A Five-Helix Minibinder on the N-Terminal Domain of DjlA

The target is the N-terminal domain of the co-chaperone DjlA from a Marinimicrobia bacterium. The binder covers a broad, mostly helical surface on which two kinds of chemistry alternate. Greasy and aromatic side chains form shallow pockets, while lysines, aspartates and glutamates stand around and between them. A partner must therefore bury nonpolar side chains and also match charges. The minibinder studied here has 94 residues in five helices. Both the structures and the changes in binding are computed by a model that judges predicted interfaces; nothing here is measured.

Target sequence: METNKTTLYSSCLLLYVAKADEKLEKEEIFIIKDILIDYFEIDDIDALNIIKLSLESLKEATDVFEYANFLNNNLEYADKLDLVKCIFEVGYADGKLHYLEMHYIKTISNILNIEKEDVIKANLEIKKYF

Starting binder sequence: EDVEGMSDDELVEYFARLFEKDIPSEEEMLEAMMRYSGEDYRDPETRRELAEEFGVENEDEEEAKARGKAAMSEEGRERLREYRRERRREKRGQ

Folding the sequences together gives this model.
């Protein structure tokens, strides 16, 4: 089965924000799995395989922000904003948003052409669940 | 390396090992972001402004960890999943 680039690159961005802690924790793995299942409507095994492929892709990548460029050109605004919300979910998974994660989210949001006001609203919306 | 059939603990160990092997350093991540944005994220003033913008300044670290632990409980994850699914239904015209 061919993996959709949109799904794969979205997974890569989610995993990249998890790197702020230098270790991928259980909470981050399972929230990313939940996101992939719920957002892309795939089953559990497919989500785990996408995580595996994404980790392999990140190992080879020298510029992860090109994934965001692809998504900006291939997603509607509402879907890009939803992705930013998912990145916040991963960032908050260990309790608080770290500075490296904040820099990352700001940079990704700029690449995705998300309005600053919408990024602020997304943060407040997601933070309520943490 | 077949993820099917792995327990939760086995999956965590497996993915953590893959993640750790070729993780870019914090320095490499910062440099990539600065190259792309043109902003100096090493600057303490920039870091302070960003923390204020995201509303994380003055947050009690122990309380934040407790909230994160609760949010990642079985109940907390289910709340997030319900929210996420509702977002998806609205976009799919349900």
């Amino acid at each position: 089965m061919e993996t959709n680039k949109t799904t794969l690159y979205s997974s890569c961005l989610l995993l990249y924000v998890a790197k702020a802690d230098e270790k991928l924790e259980k909470e981050e793995i399972f929230i990313i799995k939940d996101i992939l299942i719920d957002y892309f409507e795939i089953d559990d095994i497919d989500a785990l395989n996408i995580i595996k492929l994404s980790l392999e892709s990140l190992k080879e990548a020298t510029d992860v922000f090109e994934y965001a460029n692809f998504l900006n050109n291939n997603l509607e605004y509402a879907d890009k904003l939803d992705l930013v919300k998912c990145i916040f979910e991963v960032g908050y998974a260990d309790g608080k948003l770290h500075y490296l994660e904040m820099h990352y989210i700001k940079t990704i949001s700029n690449i995705l052409n998300i309005e600053k006001e919408d990024v602020i609203k997304a943060n407040l919306e997601i933070k309520k669940y943490f | 390396e077949d993820v099917e059939g792995m327990s939760d603990d086995e999956l965590v160990e497996y993915f953590a090992r893959l993640f750790e092997k070729d993780i870019p350093s914090e320095e490499e991540m910062l440099e990539a972001m600065m190259r792309y944005s043109g902003e100096d994220y090493r600057d303490p003033e920039t870091r302070r402004e960003l923390a204020e913008e995201f509303g994380v300044e003055n947050e009690d670290e122990e309380e934040a960890k407790a909230r994160g632990k609760a949010a990642m409980s079985e109940e907390g994850r289910e709340r997030l999943r319900e929210y996420r699914r509702e977002r998806r239904r609205e976009k799919r015209g349900q």

In the starting model, Phe15 on the binder's first helix packs among target residues Ile29, Leu48, Ile51, Lys52 and Leu55. Phe54 on the third helix packs on Phe88, Leu97, Met102 and Ile105. The fifth helix carries a row of arginines facing target acids such as Asp34, Asp38, Asp82 and Glu89. This design is the first reference. Each round changes the current reference, which is replaced only when a variant is predicted to bind better.

For the binder carrying p.Glu59Gln + p.Leu80Tyr, the association with the target is predicted to be disfavored relative to the reference, which stays in place. Leu80, on the fifth helix, packs on target Tyr129 and Phe130; Tyr80 keeps Tyr129, adds Glu89 and Ile126, and loses Phe130. In a loop, Glu59 has only marginal contact with the target, whereas Gln59 packs on Tyr99 and hydrogen-bonds to it through its backbone. The lost nonpolar contact with Phe130 may outweigh these gains.

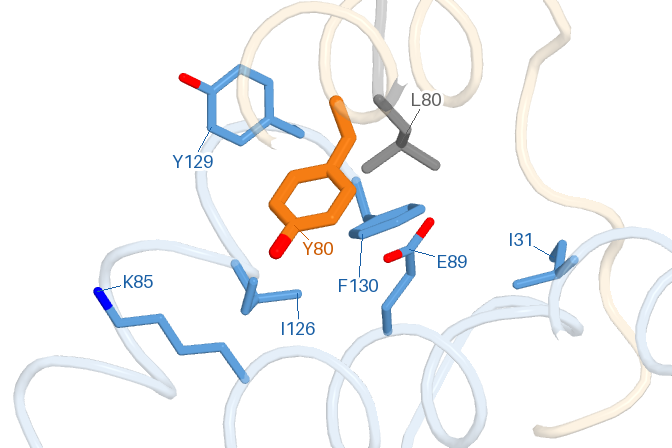
Binder p.Leu80Tyr, with the old side chain gray, the new one orange and target residues, including Glu89, Tyr129 and Phe130, blue. Here and below, any dashes link polar atoms that lie close in one sampled model; the text counts only contacts that most of the models share.

In this binder, p.Phe15Ile + p.Glu39Asp + p.Arg85Tyr does not alter predicted binding, and the reference is unchanged. Ile15 still packs on target Ile29, Leu48 and Ile51 but gives up Lys52 and Leu55. Residue 39 lies in a loop at the edge, with little contact before and none that persists after. On the fifth helix, Arg85 loses its salt bridge with Asp38 when it becomes tyrosine. Ile15 is still nonpolar, which may be why the set is tolerated.

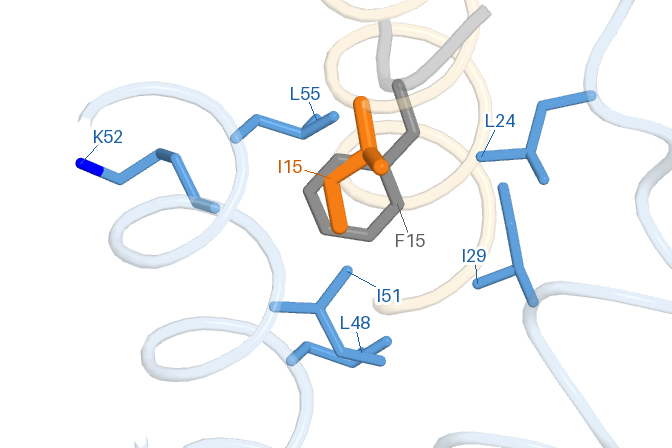
Binder p.Phe15Ile near target Ile29, Leu48, Ile51 and Leu55.

p.Tyr14Leu + p.Leu50Arg leaves the binder an equally good binder by prediction, so the reference remains. Residue 50, on the third helix, packs on target Met102, His103 and Lys106 both before and after, although Arg50 also brings a positive charge close to Lys106. Tyr14, on the first helix, only grazes Lys52, and Leu14 makes no lasting contact. The preserved packing at residue 50 probably offsets the unfavorable charge.

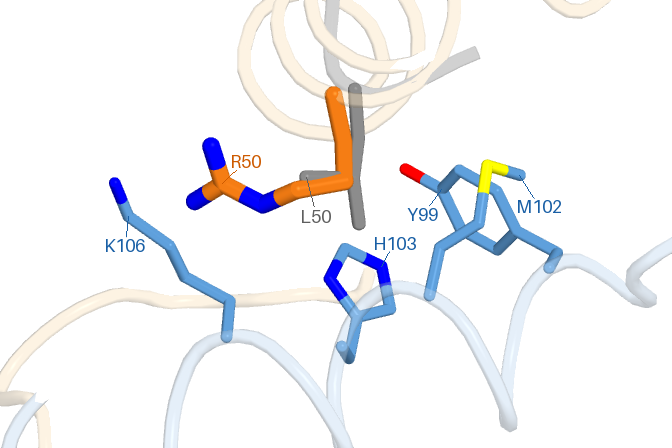
Binder p.Leu50Arg beside target Met102, His103 and Lys106.

p.Ala32Glu + p.Leu80Arg predicted binding outlook: likely neutral, with no change of reference. On the second helix, Ala32 hardly meets target Phe65. Glu32 packs on Val64 and Phe65 and hydrogen-bonds to Tyr16 and to the backbone of Val64, but it also sits near the like charge of Asp63. Arg80 keeps the packing of Leu80 on Tyr129 and Phe130. That retained contact may explain why the charged side chain is accepted.

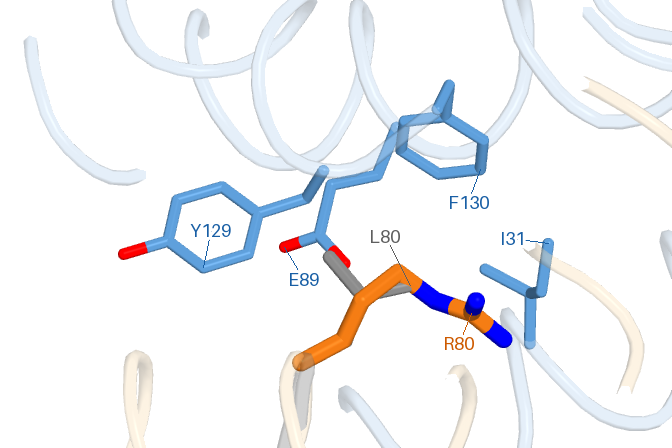
Binder p.Leu80Arg against target Tyr129 and Phe130.

p.Tyr36Phe + p.Val56Arg is likely, relative to the reference, neutral for binding the target, and is not carried forward. Tyr36, on the second helix, packs on target Phe65 and Ile111 and hydrogen-bonds to Asn69. Phe36 keeps the packing and loses the hydrogen bond. In a loop, residue 56 packs on Met102 as either valine or arginine. The model appears to value the nonpolar contact at residue 36 more than the hydroxyl group.

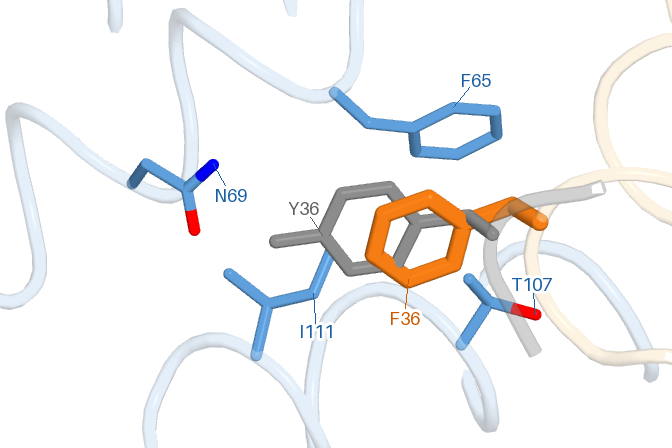
Binder p.Tyr36Phe near target Phe65, Asn69 and Ile111.

Adding p.Tyr83Ile + p.Arg84Met to the binder should make binding no different, and the reference holds. Both residues lie on the fifth helix. Ile83 keeps packing on target Tyr129 but loses Ile126 and both the packing and the hydrogen bond with Glu125. Met84 gives up salt bridges with Asp38 and Glu89 and packs on Glu89 and Tyr129 instead. The nonpolar contacts with Tyr129 may compensate for part of the lost polar network.

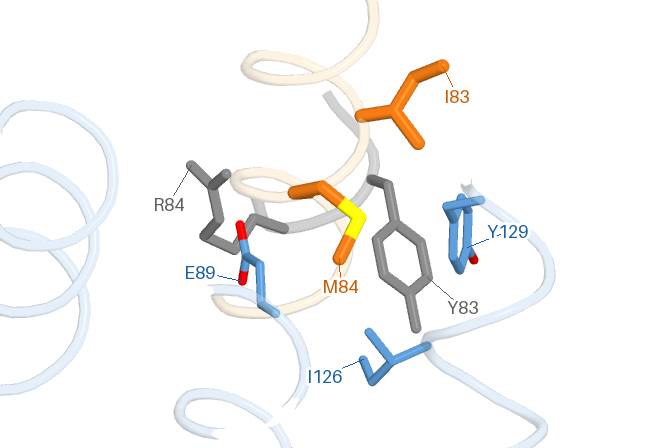
Binder p.Tyr83Ile and p.Arg84Met near target Glu89, Ile126 and Tyr129, with the old binder laid onto the new pose.

For the binder carrying p.Asp22Tyr + p.Tyr36Leu, the association with the target is predicted to be favored over the reference. Both mutations are carried forward in a new reference. At the end of the first helix, Asp22 packs only on target Lys59, whereas Tyr22 packs on Leu55 and Glu56. Leu36 keeps the contacts with Phe65 and Ile111 without the hydrogen bond to Asn69. A larger, aromatic side chain at residue 22 plausibly adds useful burial, but the two changes are not separated.

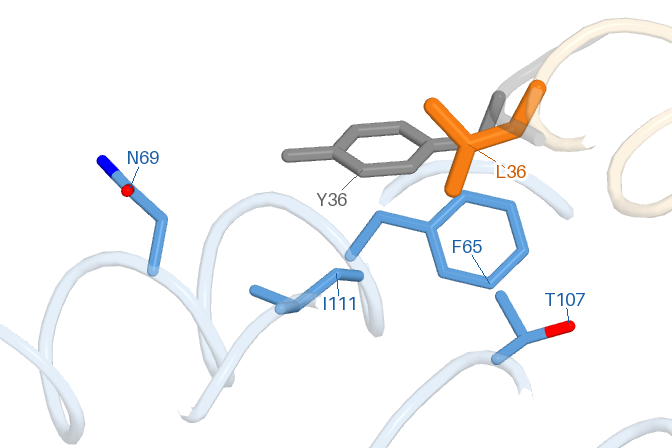
Binder p.Tyr36Leu near target Phe65, Asn69 and Ile111.

In this binder, p.Glu28Ala + p.Phe54Glu reduces predicted binding, and the reference stays as it was. Phe54 fills a nonpolar site formed by target Phe88, Leu97, Met102 and Ile105, and its backbone hydrogen-bonds to Asn123. Glu54 retains only the packing on Met102. Residue 28, on the second helix, has slight contact with Ala61 in either form. A negative charge is poorly suited to the greasy site around residue 54, which is the likelier source of the loss.

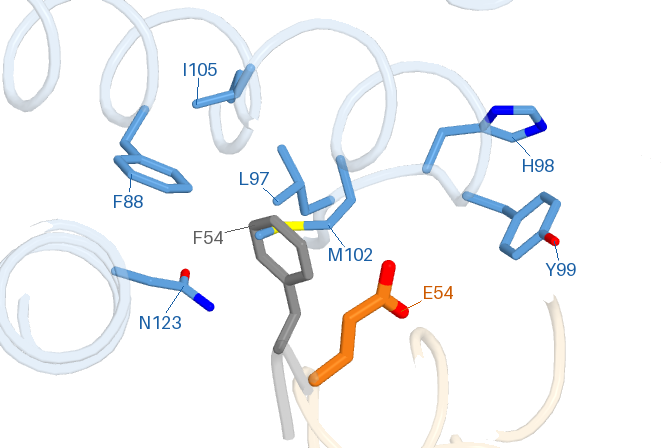
Binder p.Phe54Glu near target Phe88, Leu97, Met102 and Asn123.

p.Ile23Met + p.Ala32Ile + p.Lys91Glu leaves the binder a stronger binder by prediction, and all three mutations enter the new reference. In the loop after the first helix, Ile23 packs on target Lys19, Leu55 and Leu58; Met23 keeps Leu58 and reaches Leu15 and Tyr16. Ile32 has only light contact with Thr62 and Val64, where Ala32 packed on Ala61 and Phe65. Glu91, on the fifth helix, forms a salt bridge with Lys85 despite the nearby like charge of Asp82. Met23 and the new salt bridge may both help, but the round cannot divide the credit.

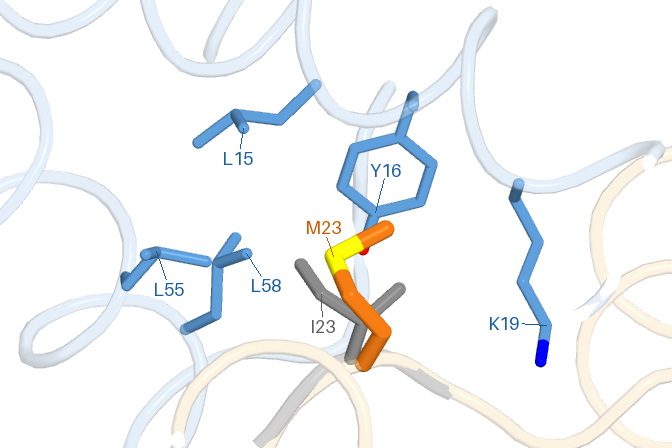
Binder p.Ile23Met near target Leu15, Tyr16, Lys19 and Leu58.

p.Glu39Asn + p.Ala64Lys predicted binding outlook: likely strongly negative, so the reference is kept. Ala64, on the fourth helix, packs on target Lys96, while Lys64 packs on His98. Residue 39 brushes His103 before and after. Elsewhere, Leu50 loses Met102 and Phe54 loses Phe88. Bringing a lysine to a site beside Lys96 is probably unfavorable because the charges are alike.

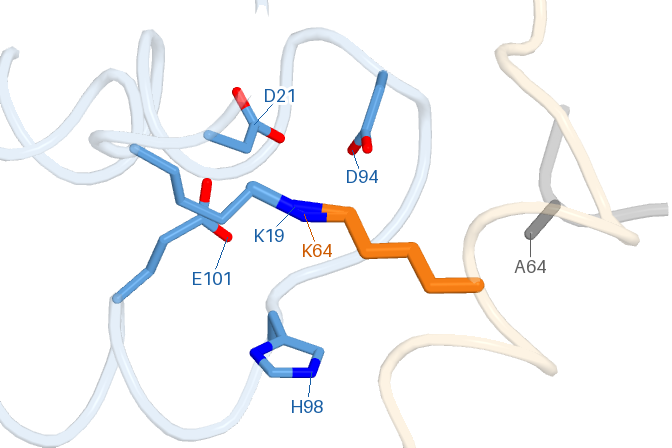
Binder p.Ala64Lys near target Asp94 and His98, with the old binder laid onto the new pose.

p.Tyr22Phe + p.Arg87Leu + p.Glu91Lys is likely, relative to the reference, neutral for binding the target, and none of it is retained. Phe22 keeps packing on target Glu56 and Lys59 and adds Leu55. Leu87 loses salt bridges with Asp82 and Glu89 but packs on Tyr39 and Asp82. Lys91 exchanges the salt bridge with Lys85 for one with Asp79 and hydrogen-bonds to Tyr39. These exchanges may roughly balance.

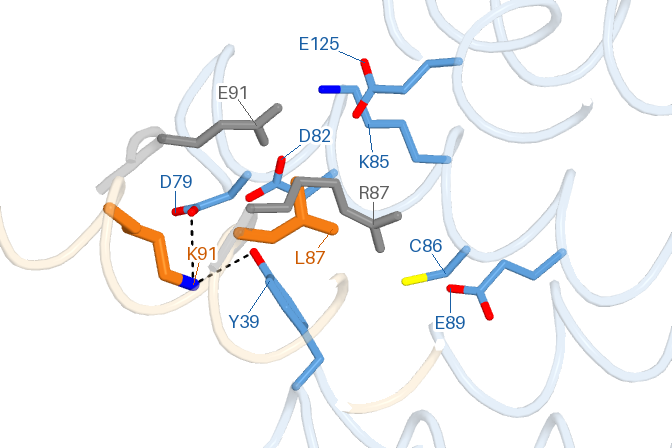
Binder p.Arg87Leu and p.Glu91Lys near target Tyr39, Asp79, Asp82 and Lys85.

Adding p.Met33Arg + p.Arg47Val to the binder should make binding much weaker, and the reference is not replaced. Met33, on the second helix, packs on target His103, Tyr104 and Thr107; Arg33 leaves all three and packs on Leu100. Residue 47, on the third helix, packs on Tyr99 in both forms. Replacing an uncharged side chain with a charged one at residue 33 is a plausible cause, though Arg47 also changes.

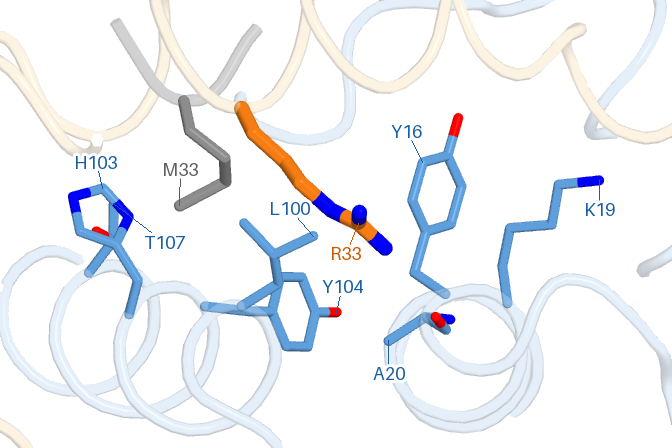
Binder p.Met33Arg near target Leu100, His103, Tyr104 and Thr107.

For the binder carrying p.Arg47Glu + p.Arg79Gln + p.Arg84Phe, the association with the target is predicted to be strongly disfavored relative to the reference, which stands. Glu47 still packs on target Tyr99, and Gln79 still packs on Tyr129. Phe84 loses Asp34, Ile35 and the salt bridges with Asp38 and Glu89, packing instead on Lys85, Cys86 and Ile126. Three positive charges vanish together, which may hurt against an acidic surface. The earlier tolerance of Met84 argues against blaming residue 84 alone.

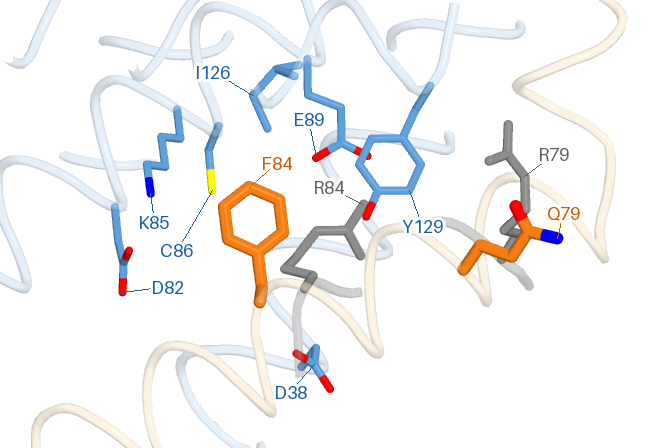
Binder p.Arg79Gln and p.Arg84Phe near target Asp38, Glu89, Ile126 and Tyr129.

In this binder, p.Phe15Met + p.Glu39Asp + p.Arg77Glu sharply reduces predicted binding, and the reference is retained. Met15 keeps most of the phenylalanine's contacts but loses target Leu55. Asp39 loses a marginal contact with His103. On the fifth helix, Arg77 packs on Phe30 and forms a salt bridge with Asp34, though Lys33 is close; Glu77 instead faces Asp34 with a like charge. This charge reversal is the most evident problem, but it is not tested alone.

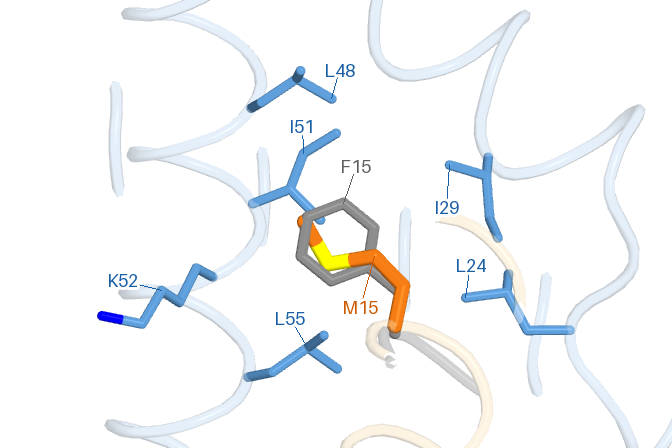
Binder p.Phe15Met near target Ile29, Leu48, Ile51, Lys52 and Leu55.

p.Phe15Trp + p.Tyr22Val + p.Met23Glu leaves the binder a much weaker binder by prediction, so the reference persists. Trp15 holds on to target Ile29, Leu48, Ile51 and Leu55 but drops Lys52. Val22 exchanges Glu56 and Lys59 for Tyr16, Lys19 and Leu58. Glu23 loses the packing on Leu15, Tyr16 and Leu58, leaving a hydrogen bond between its backbone and that of Leu58. Putting a charge where a nonpolar side chain was packed probably contributes.

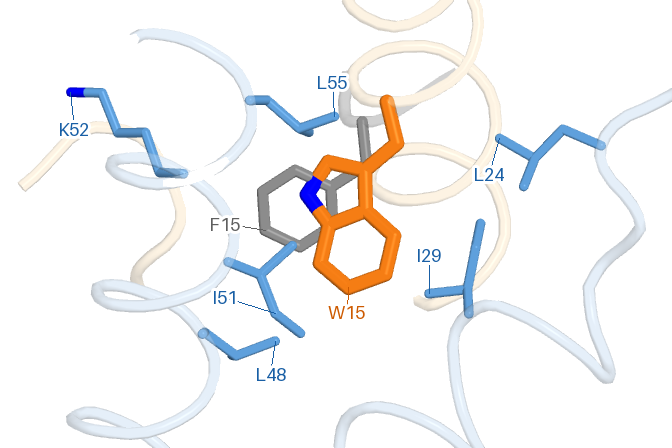
Binder p.Phe15Trp near target Ile29, Leu48, Ile51, Lys52 and Leu55.

p.Glu1Asp + p.Arg79Lys + p.Arg84Lys predicted binding outlook: likely very negative, with the reference again unchanged. Asp1, in the leading loop, preserves the backbone hydrogen bond to target Lys52. Lys79 only grazes Tyr129, on which Arg79 packs. Lys84 keeps the salt bridge with Glu89 but loses Asp34, Ile35 and Asp38. All charges are conserved, so reduced contact may matter, yet the contacts do not fully account for so large a fall.

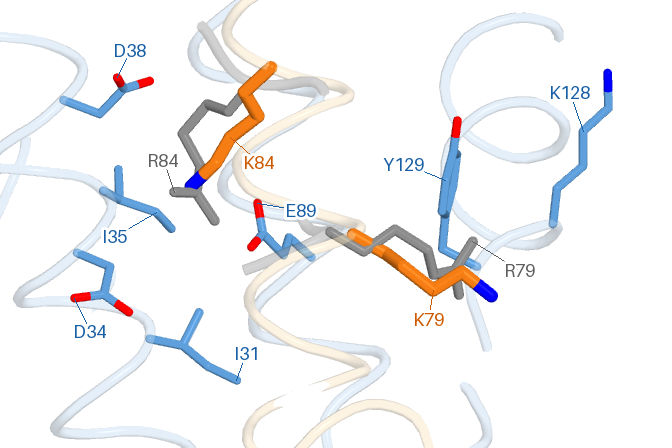
Binder p.Arg79Lys and p.Arg84Lys near target Asp34, Asp38, Glu89 and Tyr129.

p.Phe15Ile + p.Phe54Thr + p.Arg88Glu is likely, relative to the reference, detrimental to binding the target, and is set aside. Ile15 loses only target Leu55. Thr54 merely touches the site that Phe54 fills and loses the backbone hydrogen bond to Asn123. On the fifth helix, Arg88 contacts Tyr39 and forms salt bridges with Asp79 and Asp82, whereas Glu88 sits near the like charge of Glu41. Lost aromatic bulk and reversed charge are both plausible causes.

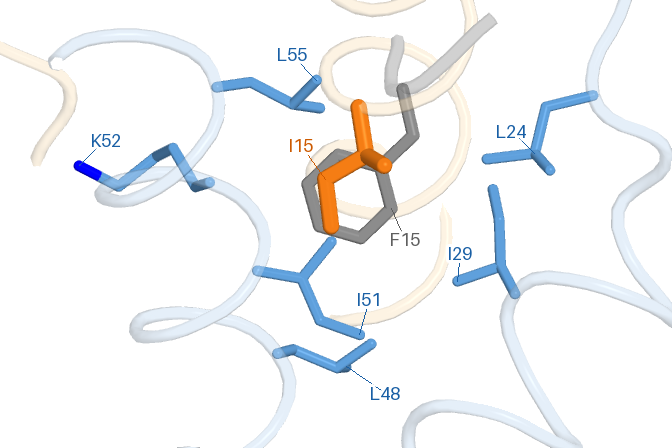
Binder p.Phe15Ile near target Ile29, Leu48, Ile51, Lys52 and Leu55.

Adding p.Leu50Ile + p.Arg87Met to the binder should make binding weaker, and the reference does not move. Ile50 keeps the packing on target Tyr99, Met102 and His103. Met87 loses the salt bridges with Asp82 and Glu89, though it packs on Tyr39, Asp82 and Lys85. Leu87 loses the same salt bridges in a tolerated set, so the contacts do not clearly explain this result.

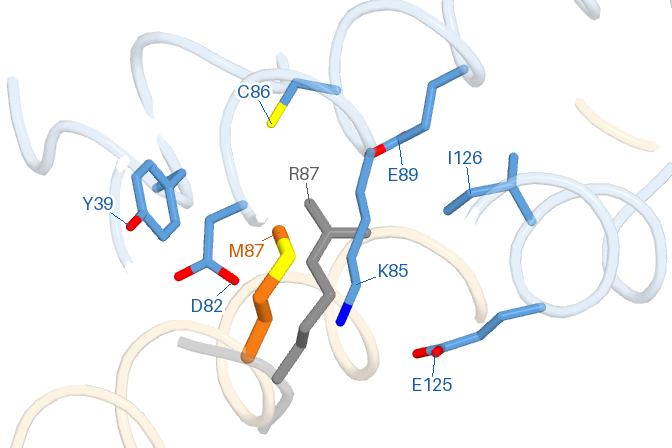
Binder p.Arg87Met near target Tyr39, Asp82, Lys85 and Glu89.

For the binder carrying p.Arg47Ala + p.Tyr83His, the association with the target is predicted to be disfavored relative to the reference, which is kept. Ala47 still packs on target Tyr99. His83 keeps the hydrogen bond to Glu125 and adds one to Tyr129, but loses the packing on Ile126. Away from the mutations, Arg35 loses its salt bridge with Asp63. Since Ile83 also gives up Ile126 in a tolerated pair, the cause remains unclear.

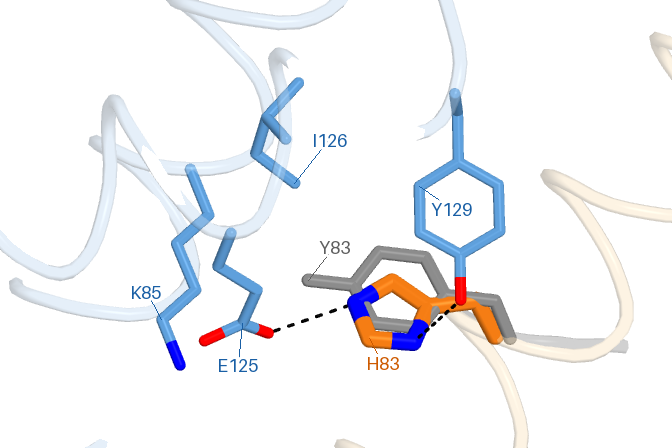
Binder p.Tyr83His near target Glu125, Ile126 and Tyr129.

The overall best design is therefore the reference carrying p.Asp22Tyr + p.Ile23Met + p.Ala32Ile + p.Tyr36Leu + p.Lys91Glu. It is predicted to bind far better than the starting design.

Final binder sequence: EDVEGMSDDELVEYFARLFEKYMPSEEEMLEIMMRLSGEDYRDPETRRELAEEFGVENEDEEEAKARGKAAMSEEGRERLREYRRERRREERGQ

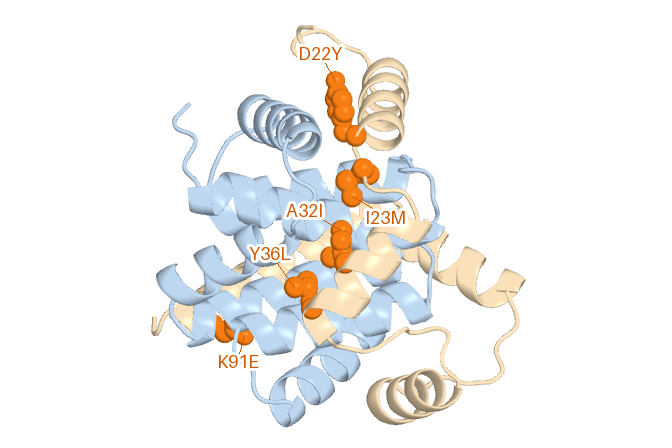
The whole final complex, target pale blue and binder pale orange, with the side chains that differ from the start as orange spheres.

What this target wants, as far as the predictions show, is a set of nonpolar anchors framed by well-placed charges. They favor a large aromatic side chain at binder residue 54, in the site lined by target Phe88, Leu97 and Met102; glutamate and threonine there both accompany losses. At residue 15 they favor keeping phenylalanine, although isoleucine is tolerated in one set, and its replacements are never tested alone. Uncharged, nonpolar side chains also suit residue 33, near His103 and Tyr104, and residue 23, near Leu15, Tyr16 and Leu58. At residue 22, tyrosine and phenylalanine both appear in favorable or neutral sets, while valine appears only in a poor one. At residue 36, packing on Phe65 seems to matter more than a hydrogen bond to Asn69.

On the fifth helix, the predictions favor positive charge at residues 77 and 88, facing Asp34 and the Asp79 and Asp82 pair, and they advise against reversing it. Arginine is the cautious choice at residues 47, 79 and 84, although methionine at 84 is tolerated in one pair and the reasons are not settled. Residue 91 accepts either charge, in keeping with its mixed surroundings. A lysine at residue 64, next to Lys96, is best avoided. Since every round combines mutations, these preferences are leads for single-mutation tests, not established rules.